# Fitting a helical minibinder to a VapC toxin

How does a small protein cover an oily patch that is ringed with charge? The target, a type II toxin-antitoxin system VapC family toxin from a Euryarchaeota archaeon, poses this problem. Its helices present leucine, valine and phenylalanine side chains among arginines and acids, next to a largely acidic loop. A binder has to fit the nonpolar surface without depriving nearby polar groups of partners.

Target sequence: MSEEEAIEGGRLERIYLDTCVWCRLFDELDHERIMEEFRAIVRILDKARMGRLVIVKSEVLFYEISRMTGDERDTVERLIDEISDEMIRTTVKTKEVMEDLVSECGLNPVDALHIALAIEHDVDLFLTTDSEILNKRDCIEHYGVDVKNPVEYGAGIDGC

Starting binder, with two helices in 63 residues: QEEEEEEEEELKELLKMLMKKLMRMKEYLREKGGEDEEEVEEELEAAIRFFSAIWKAAMKAFQ

Folding the sequences together gives this model.
């Protein structure tokens, strides 16, 4: 099935970008890994701007960004609002899922909260550059959300 | 008036940052090699569209 046919089928892929992914856009591009992650994030966000996928945002994302001390904080917050129209919010179930992720997968509580939100709201893909989260993807994916580094996005689609 | 000068300086610094990133990306793609010119141009166009979004977001902060 072509990508265009999937879009016309009425459901777009919904993607949650971790705080570190948003902030990577403002990092110095002085390492090949950082450059490749930057390029991947730009491609993903450009697709979102064109309406080809949905980027979600959350209370937890804005909370973490609000605690940043750099000059780019306000710009990051506004960029997220420019790209995303879908806010997902914590519910009573979010705490239960978060606690499961901490105990079963060894995630720290803030990471588990991001991921719990993604799971609870049926997000398709959680993107992160954090190796501690990526190292635990096999456990996390049992809960129904895919976990990838941005450079891994689209690799299976291009598997010609 | 002092607020306008501060806002203008912040926007100039953001513009310098965005232009630096575009130049670094262009240099990287050129050094990587093996890609045809059409593929490089398409990626640079995507980056320019995205940088325009960053600029737009920053402009909203100063209105």
């Amino acid at each position: 099935m072509s990508e265009e046919e999937a879009i016309e089928g009425g459901r777009l892929e919904r993607i949650y970008l971790d705080t570190c992914v948003w902030c990577r856009l403002f990092d110095e591009l002085d390492h090949e890994r950082i450059m490749e992650e930057f390029r991947a994030i730009v491609r993903i966000l450009d697709k979102a701007r064109m309406g080809r996928l949905v980027i979600v945002k959350s209370e937890v994302l804005f909370y973490e960004i609000s605690r940043m001390t750099g000059d780019e904080r306000d710009t990051v917050e506004r960029l997220i609002d420019e790209i995303s129209d879908e806010m997902i919010r914590t519910t009573v179930k979010t705490k239960e899922v978060m606690e499961d992720l901490v105990s079963e997968c060894g995630l720290n509580p803030v990471d588990a909260l991001h991921i719990a939100l993604a799971i609870e709201h049926d997000v398709d893909l959680f993107l992160t550059t954090d190796s501690e989260i990526l190292n635990k993807r096999d456990c996390i994916e049992h809960y129904g959300v895919d976990v990838k580094n941005p450079v891994e996005y689209g690799a299976g689609i291009d598997g010609c | 008036q002092e607020e306008e000068e501060e806002e203008e300086e912040e926007l100039k610094e953001l513009l310098k940052m965005l232009m630096k990133k575009l130049m670094r990306m262009k240099e990287y793609l050129r050094e990587k090699g093996g890609e045809d010119e059409e593929e490089v141009e398409e990626e640079l166009e995507a980056a320019i569209r995205f940088f325009s979004a960053i600029w737009k977001a920053a402009m909203k902060a100063f209105q």

Every structure and outcome here is computed by prediction, with no assay behind it. Each mutant is compared with the baseline, the best design up to that point, and its mutations carry forward only if it is favored. Target residues are always marked as such; all others belong to the binder.

## 1. Phe50Leu/Ala61Val

Both positions lie in the second helix. Phe50 rests against target Leu25, Val42, Leu45 and Leu79, while Ala61 touches target Arg78. The calculation strongly favors this mutant, which becomes the baseline.

Leu50 keeps all those partners except target Leu79, Val61 adds target Asp74, and Lys21 gains a hydrogen bond to the backbone of target Leu25. Leucine may fit the hydrophobic patch more comfortably, and valine may cover more of its edge, but the two contributions cannot be separated.

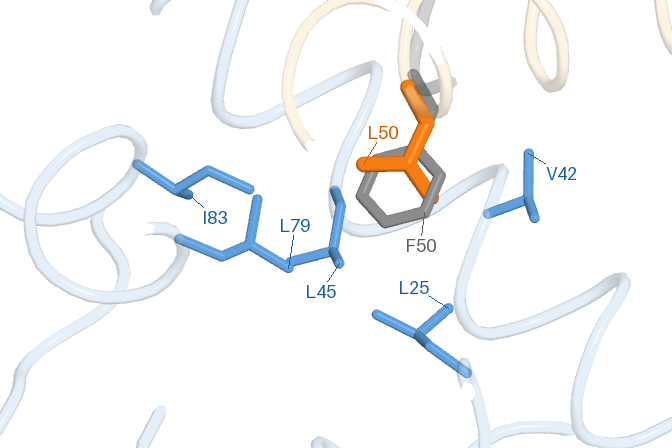
Phe50Leu beside target Leu25, Val42, Leu45 and Leu79, with the old side chain gray, the new one orange and target residues blue. Here and below, any dashes link polar atoms that lie close in one sampled model; the discussion ignores those that don't recur across predictions.

## 2. Met17Phe/Asp36Ser

Met17, in the first helix, lies against target Phe26; Asp36, in the connecting loop, has no lasting target contact. The pair is favored by the calculation and joins the baseline.

Phe17 still meets target Phe26, Lys21 loses its contact with that ring, and Ser36 stays clear of the target. Aromatic packing is a plausible gain, though removing a charge from this acidic binder could also help.

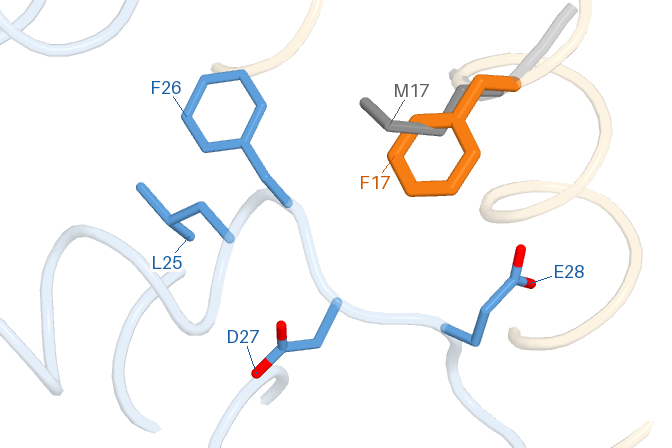
Met17Phe near target Leu25, Phe26, Asp27 and Glu28.

## 3. Lys21Val/Ala46Lys

Lys21 hydrogen-bonds to the backbone of target Leu25 and Asp27 and leans on target Leu29 and Phe38. Ala46 touches target Asp46. The calculation strongly disfavors the combination.

No reliable binding arrangement emerges, so there are no new contacts to read. Valine cannot donate side-chain hydrogen bonds and may leave the target backbone unsatisfied. Lys46 could also be too bulky, despite the nearby acid.

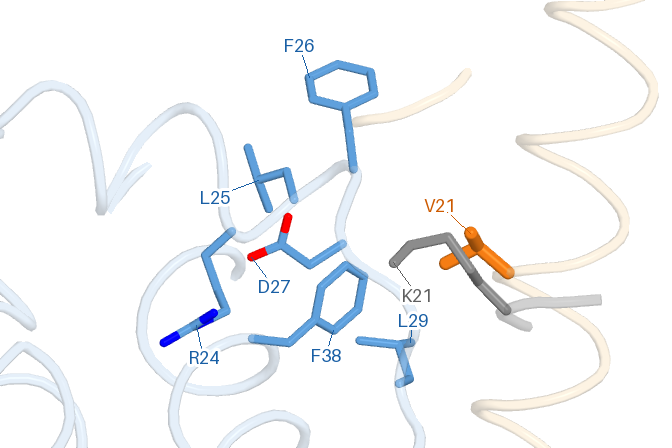
Lys21Val with target Leu25, Asp27, Leu29 and Phe38.

## 4. Leu29Glu/Arg49Gln

Leu29 packs against target Arg39. The binder's Arg49 forms a salt bridge with target Asp46 while sitting near the like charge of target Arg49. This mutant is heavily disfavored.

The model cannot place the binder with confidence. Although glutamate might pair with target Arg39, the mutations remove both a nonpolar contact and a salt bridge, and either loss could be responsible.

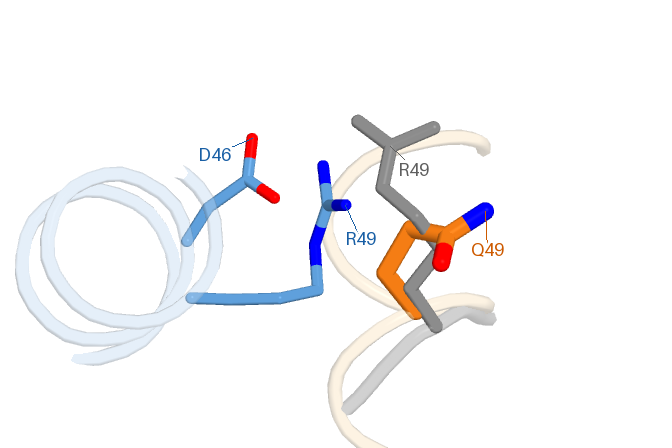
The binder's Arg49Gln opposite target Asp46 and Arg49.

## 5. Tyr28His/Ala57Leu

Tyr28 lies across target Glu32, Met35, Glu36 and Arg39 and hydrogen-bonds to that Glu36. Ala57 nestles against target Arg78 and Leu79. The calculation disfavors the mutant by a wide margin.

His28 retains the hydrogen bond but packs only against target Met35. Leu57 reaches target Glu82, while Lys60 loses its contacts with target Arg78 and Glu82. The smaller ring probably covers too little surface, and leucine may crowd its neighbors.

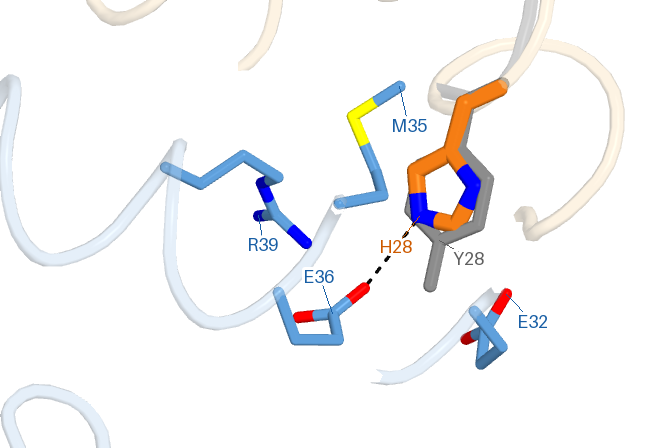
Tyr28His alongside target Glu32, Met35, Glu36 and Arg39.

## 6. Ala47Met/Ala57Val

Ala47 only grazes target Val42, and Ala57 contacts target Arg78 and Leu79. The calculation is essentially indifferent, so the baseline stands.

Met47 packs against target Phe38 and Val42, and Val57 adds target Glu82, but the salt bridge from Lys60 to that acid disappears. Both positions seem to accept some extra bulk, without a net benefit.

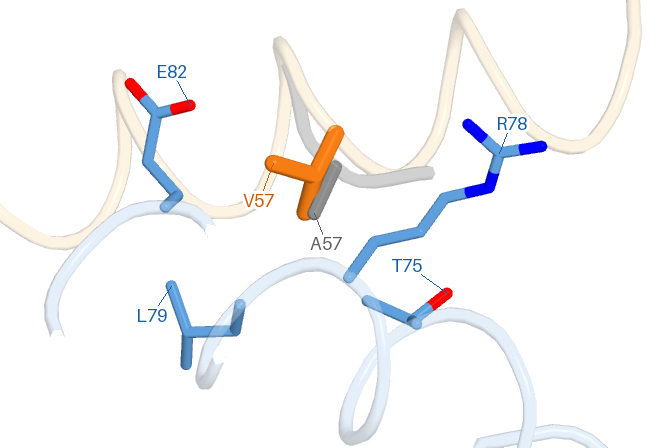
Ala57Val near target Thr75, Arg78, Leu79 and Glu82.

## 7. Arg49Gln/Ile54His

Arg49 pairs with target Asp46, and Ile54 sits against target Phe26 and Leu79. Together the mutations are strongly disfavored by the calculation.

Gln49 merely touches target Arg49. His54 meets target Arg78 in place of the two hydrophobic residues, and Ala57 loses both its partners. A polar ring likely suits this oily surface poorly. Arg49Gln has now appeared in two sharply disfavored mutants, so its lost salt bridge is also suspect.

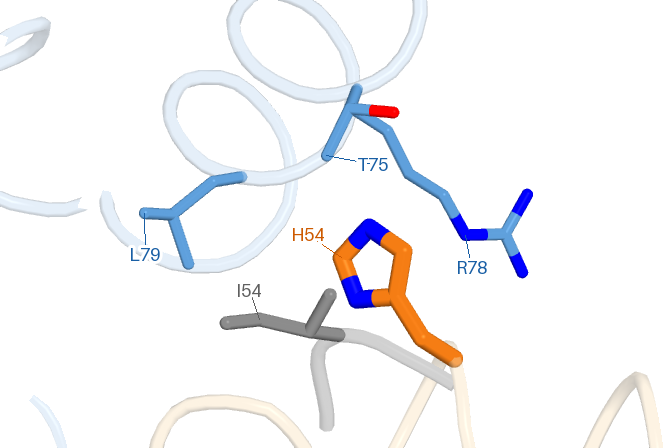
Ile54His with target Thr75, Arg78 and Leu79, the old binder superimposed on the new pose.

## 8. Ala47Pro/Ala53Ile

These second-helix alanines brush target Val42 and Leu79, respectively. The calculation disfavors the mutant.

Pro47 now packs against target Val42 and Ile53 against target Glu82, but Leu29 and Glu35 both lose hold of target Arg39. Proline lacks the backbone NH that a helix needs for hydrogen bonding, so distortion is a likely cost, although Ile53 may share the blame.

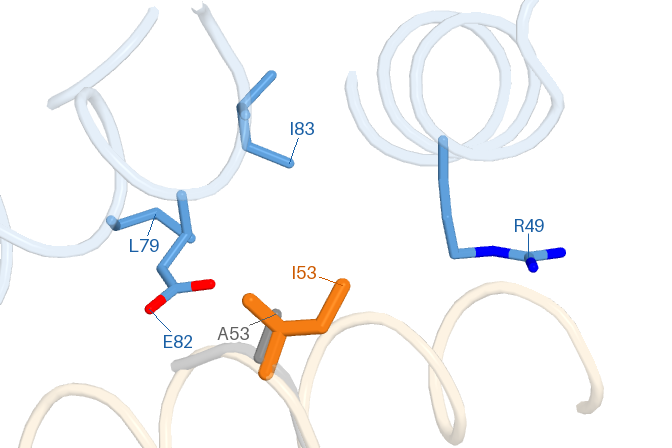
Ala53Ile among target Arg49, Leu79, Glu82 and Ile83.

## 9. Ala47Gly/Ala58Gly

Ala47 makes glancing contact with target Val42, as Ala58 does with target Thr75. The double glycine is disfavored.

Gly47 remains marginally in touch with target Val42, and Gly58 skims target Arg78. The first helix gains some contacts and loses others, while Leu50 leaves target Leu25. Glycine's flexibility probably weakens the helix that holds the hydrophobic side chains in place.

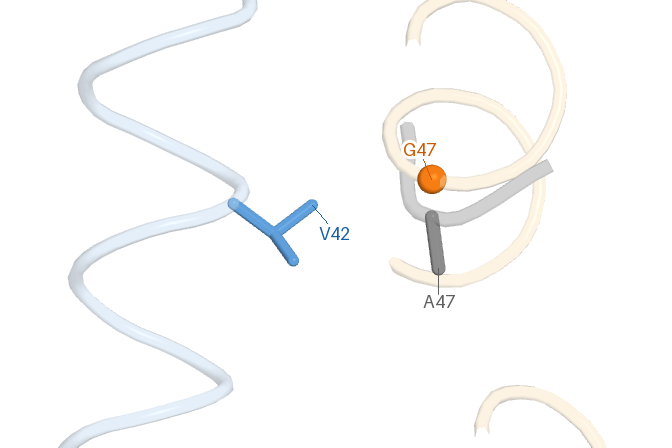
Ala47Gly next to target Val42.

## 10. Lys21Phe/Ala57Gly

Lys21 bonds to the backbone of target Leu25 and Asp27, and Ala57 packs against target Arg78 and Leu79. The calculation comes out strongly against this pair.

The prediction gives no trustworthy complex. Phenylalanine offers the target backbone no side-chain hydrogen bond, while glycine removes a packing methyl group and may loosen the second helix. Either could account for the result.

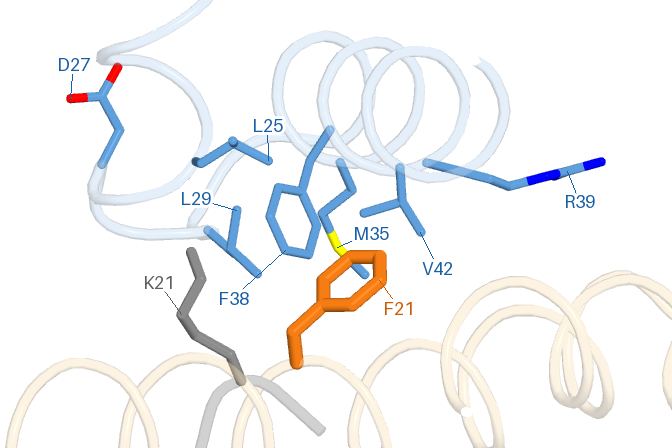
Lys21Phe surrounded by target Leu25, Asp27, Leu29, Met35 and Phe38.

## 11. Lys21Met/Ile54Trp

Besides its backbone hydrogen bonds, Lys21 contacts target Leu29 and Phe38; Ile54 contacts target Phe26 and Leu79. This mutant is strongly disfavored by the calculation.

Its position on the target is left uncertain. Methionine resembles lysine's flexible stem but lacks its polar tip, which may be the important part. Tryptophan may also be too large for the space isoleucine fills.

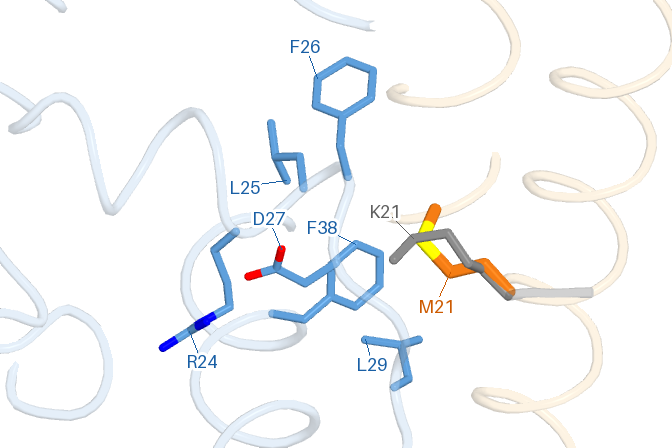
Lys21Met near target Leu25, Asp27, Leu29 and Phe38, the mutant overlaid on the earlier design's pose.

## 12. Arg24Ile/Tyr28Arg

Arg24 hydrogen-bonds to the backbone of target Leu29. One turn along, Tyr28 covers target Glu32, Met35, Glu36 and Arg39. The calculation disfavors the pair sharply.

No dependable interface is predicted. Arginine at 28 could complement the acids, but it gives up the aromatic ring and brings positive charge near target Arg39. Isoleucine, branched close to the backbone, may add a cost of its own.

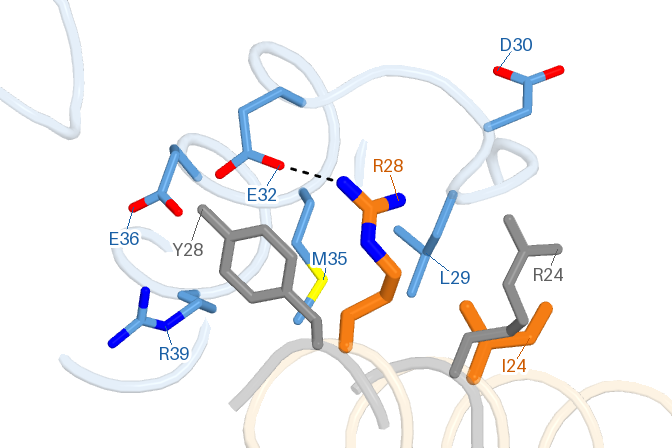
Arg24Ile and Tyr28Arg facing target Leu29, Glu32, Met35, Glu36 and Arg39.

## 13. Arg24Leu/Glu43Gln

Arg24 reaches the backbone of target Leu29, while Glu43 forms salt bridges with target Arg39 and Arg43. The mutant is neither favored nor disfavored, and the baseline is kept.

Leu24 lightly touches target Leu29 and Met35, and Gln43 hydrogen-bonds to target Arg39. Neither original charge appears essential. Since Arg24 can be replaced, Tyr28Arg looks the likelier cause of the previous result.

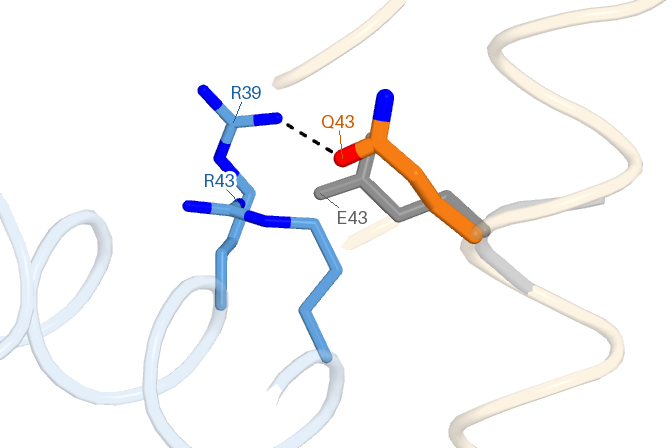
Glu43Gln with target Arg39 and Arg43.

## 14. Phe17Ile/Lys21Tyr

Phe17 lies on target Phe26, and Lys21 donates hydrogen bonds to the backbone on either side of it. The calculation heavily disfavors these mutations.

The binder finds no convincing placement. Tyrosine can donate a hydrogen bond, but its rigid ring may put the hydroxyl in the wrong spot. The loss of aromatic packing at 17 could contribute too.

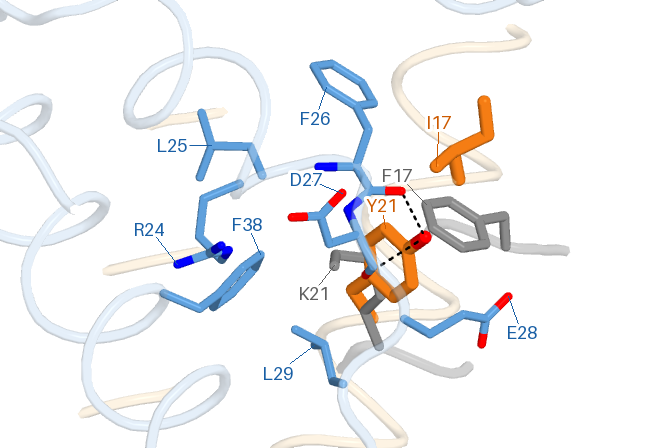
Phe17Ile and Lys21Tyr beside target Leu25, Phe26, Asp27, Leu29 and Phe38.

## 15. Phe17Tyr/Tyr28Phe

One ring gains a hydroxyl and the other loses one. Phe17 contacts target Phe26; Tyr28 spans target Glu32 to Arg39 and hydrogen-bonds to target Glu36. The exchange is disfavored by a large margin.

Both rings keep their packing partners. Tyr17 adds a hydrogen bond to the backbone of target Phe26, while Phe28 loses the bond to target Glu36. Together with Tyr28His, this suggests that position 28 needs both broad coverage and a donor, though a penalty from Tyr17 cannot be excluded.

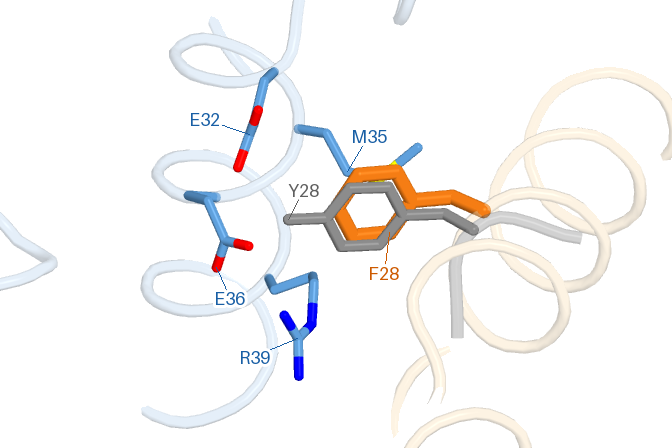
Tyr28Phe against target Glu32, Met35, Glu36 and Arg39.

## 16. Leu18Gln/Lys21Gln

Leu18 has no persistent target contact. Lys21 bonds to the backbone of target Leu25 and Asp27 and packs against target Leu29 and Phe38. The calculation favors this mutant, making it the new baseline.

Gln21 hydrogen-bonds to target Glu28 and the backbone of target Leu29, whose packing contact it keeps. Arg24 trades its backbone bond for a salt bridge with target Glu28, and Phe17 gains target Asp27. Position 21 therefore seems to need a flexible polar side chain, with charge optional. Gln18 makes no steady contact, but an indirect contribution remains possible.

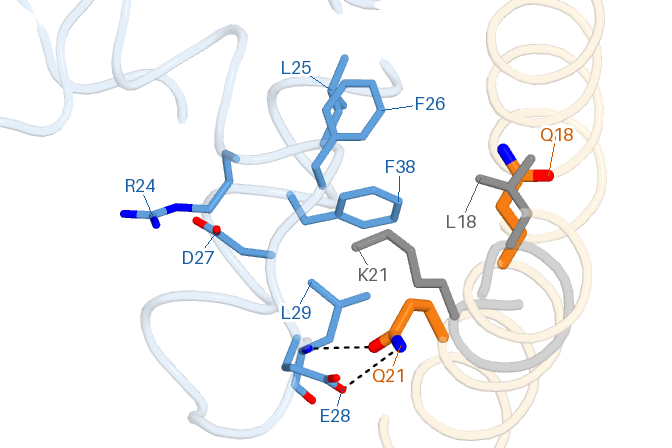
Leu18Gln and Lys21Gln near target Phe26, Asp27, Glu28, Leu29 and Phe38.

## 17. Arg30Lys/Lys60Glu

Arg30 does not engage the target steadily, whereas Lys60 touches target Arg78 and forms a salt bridge with target Glu82. The calculation sees little difference, and neither mutation is kept.

Lys30 is likewise unengaged, and Glu60 retains only the contact with target Arg78. Tolerance of a charge reversal suggests that this peripheral salt bridge contributes little, perhaps because water competes for both partners.

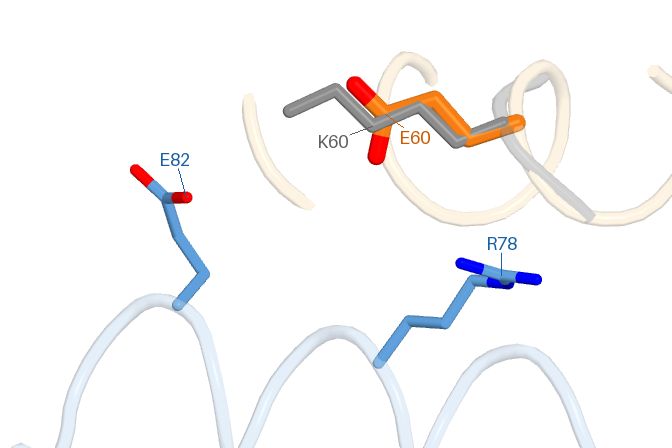
Lys60Glu with target Arg78 and Glu82.

## 18. Glu4Arg/Glu27Gln

Neither of these first-helix glutamates has a regular partner on the target. The mutant comes out about level with the baseline, which stays unchanged.

Arg4 and Gln27 also remain out of steady contact. Making the binder less negative at these positions apparently does little.

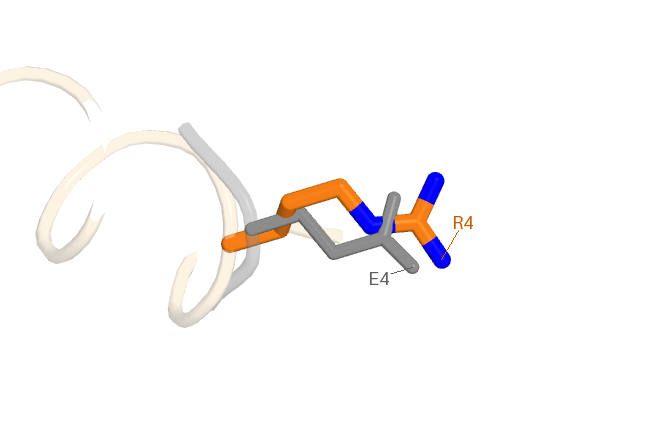
Glu4Arg, with no target residue close enough to be drawn.

## What the predictions favor

The best design is mutant 16, carrying Met17Phe/Leu18Gln/Lys21Gln/Asp36Ser/Phe50Leu/Ala61Val. The calculation strongly favors it over the start and models its interface with confidence.

Final sequence: QEEEEEEEEELKELLKFQMKQLMRMKEYLREKGGESEEEVEEELEAAIRLFSAIWKAAMKVFQ

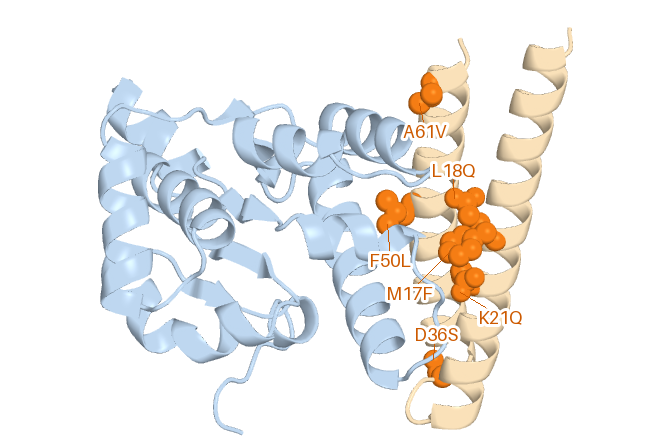
The final complex, with the target pale blue, the binder pale orange and side chains that differ from the start shown as orange spheres.

Because mutations come in pairs, individual preferences remain inferences. Along the second helix, the predictions favor moderately sized aliphatic side chains: Leu50 against target Leu25, Val42 and Leu45, Ile54 against target Leu25, Phe26 and Leu79, and Val61 near target Asp74 and Arg78. Phe51 covers target Phe38 but is untested. Alanine suffices at 47 and 57, and Arg49 appears worth keeping opposite target Asp46.

Along the first helix, they favor Phe17 on target Phe26, a flexible hydrogen-bonding residue such as glutamine at 21 facing the target loop, and Tyr28, with its ring on target Met35 and its hydroxyl at target Glu36. The charges at 24, 43 and 60 appear negotiable.

The changes to avoid, on these predictions, are nonpolar or aromatic residues at 21, replacement of Tyr28, polar or oversized rings at 54, and glycine or proline within the second helix.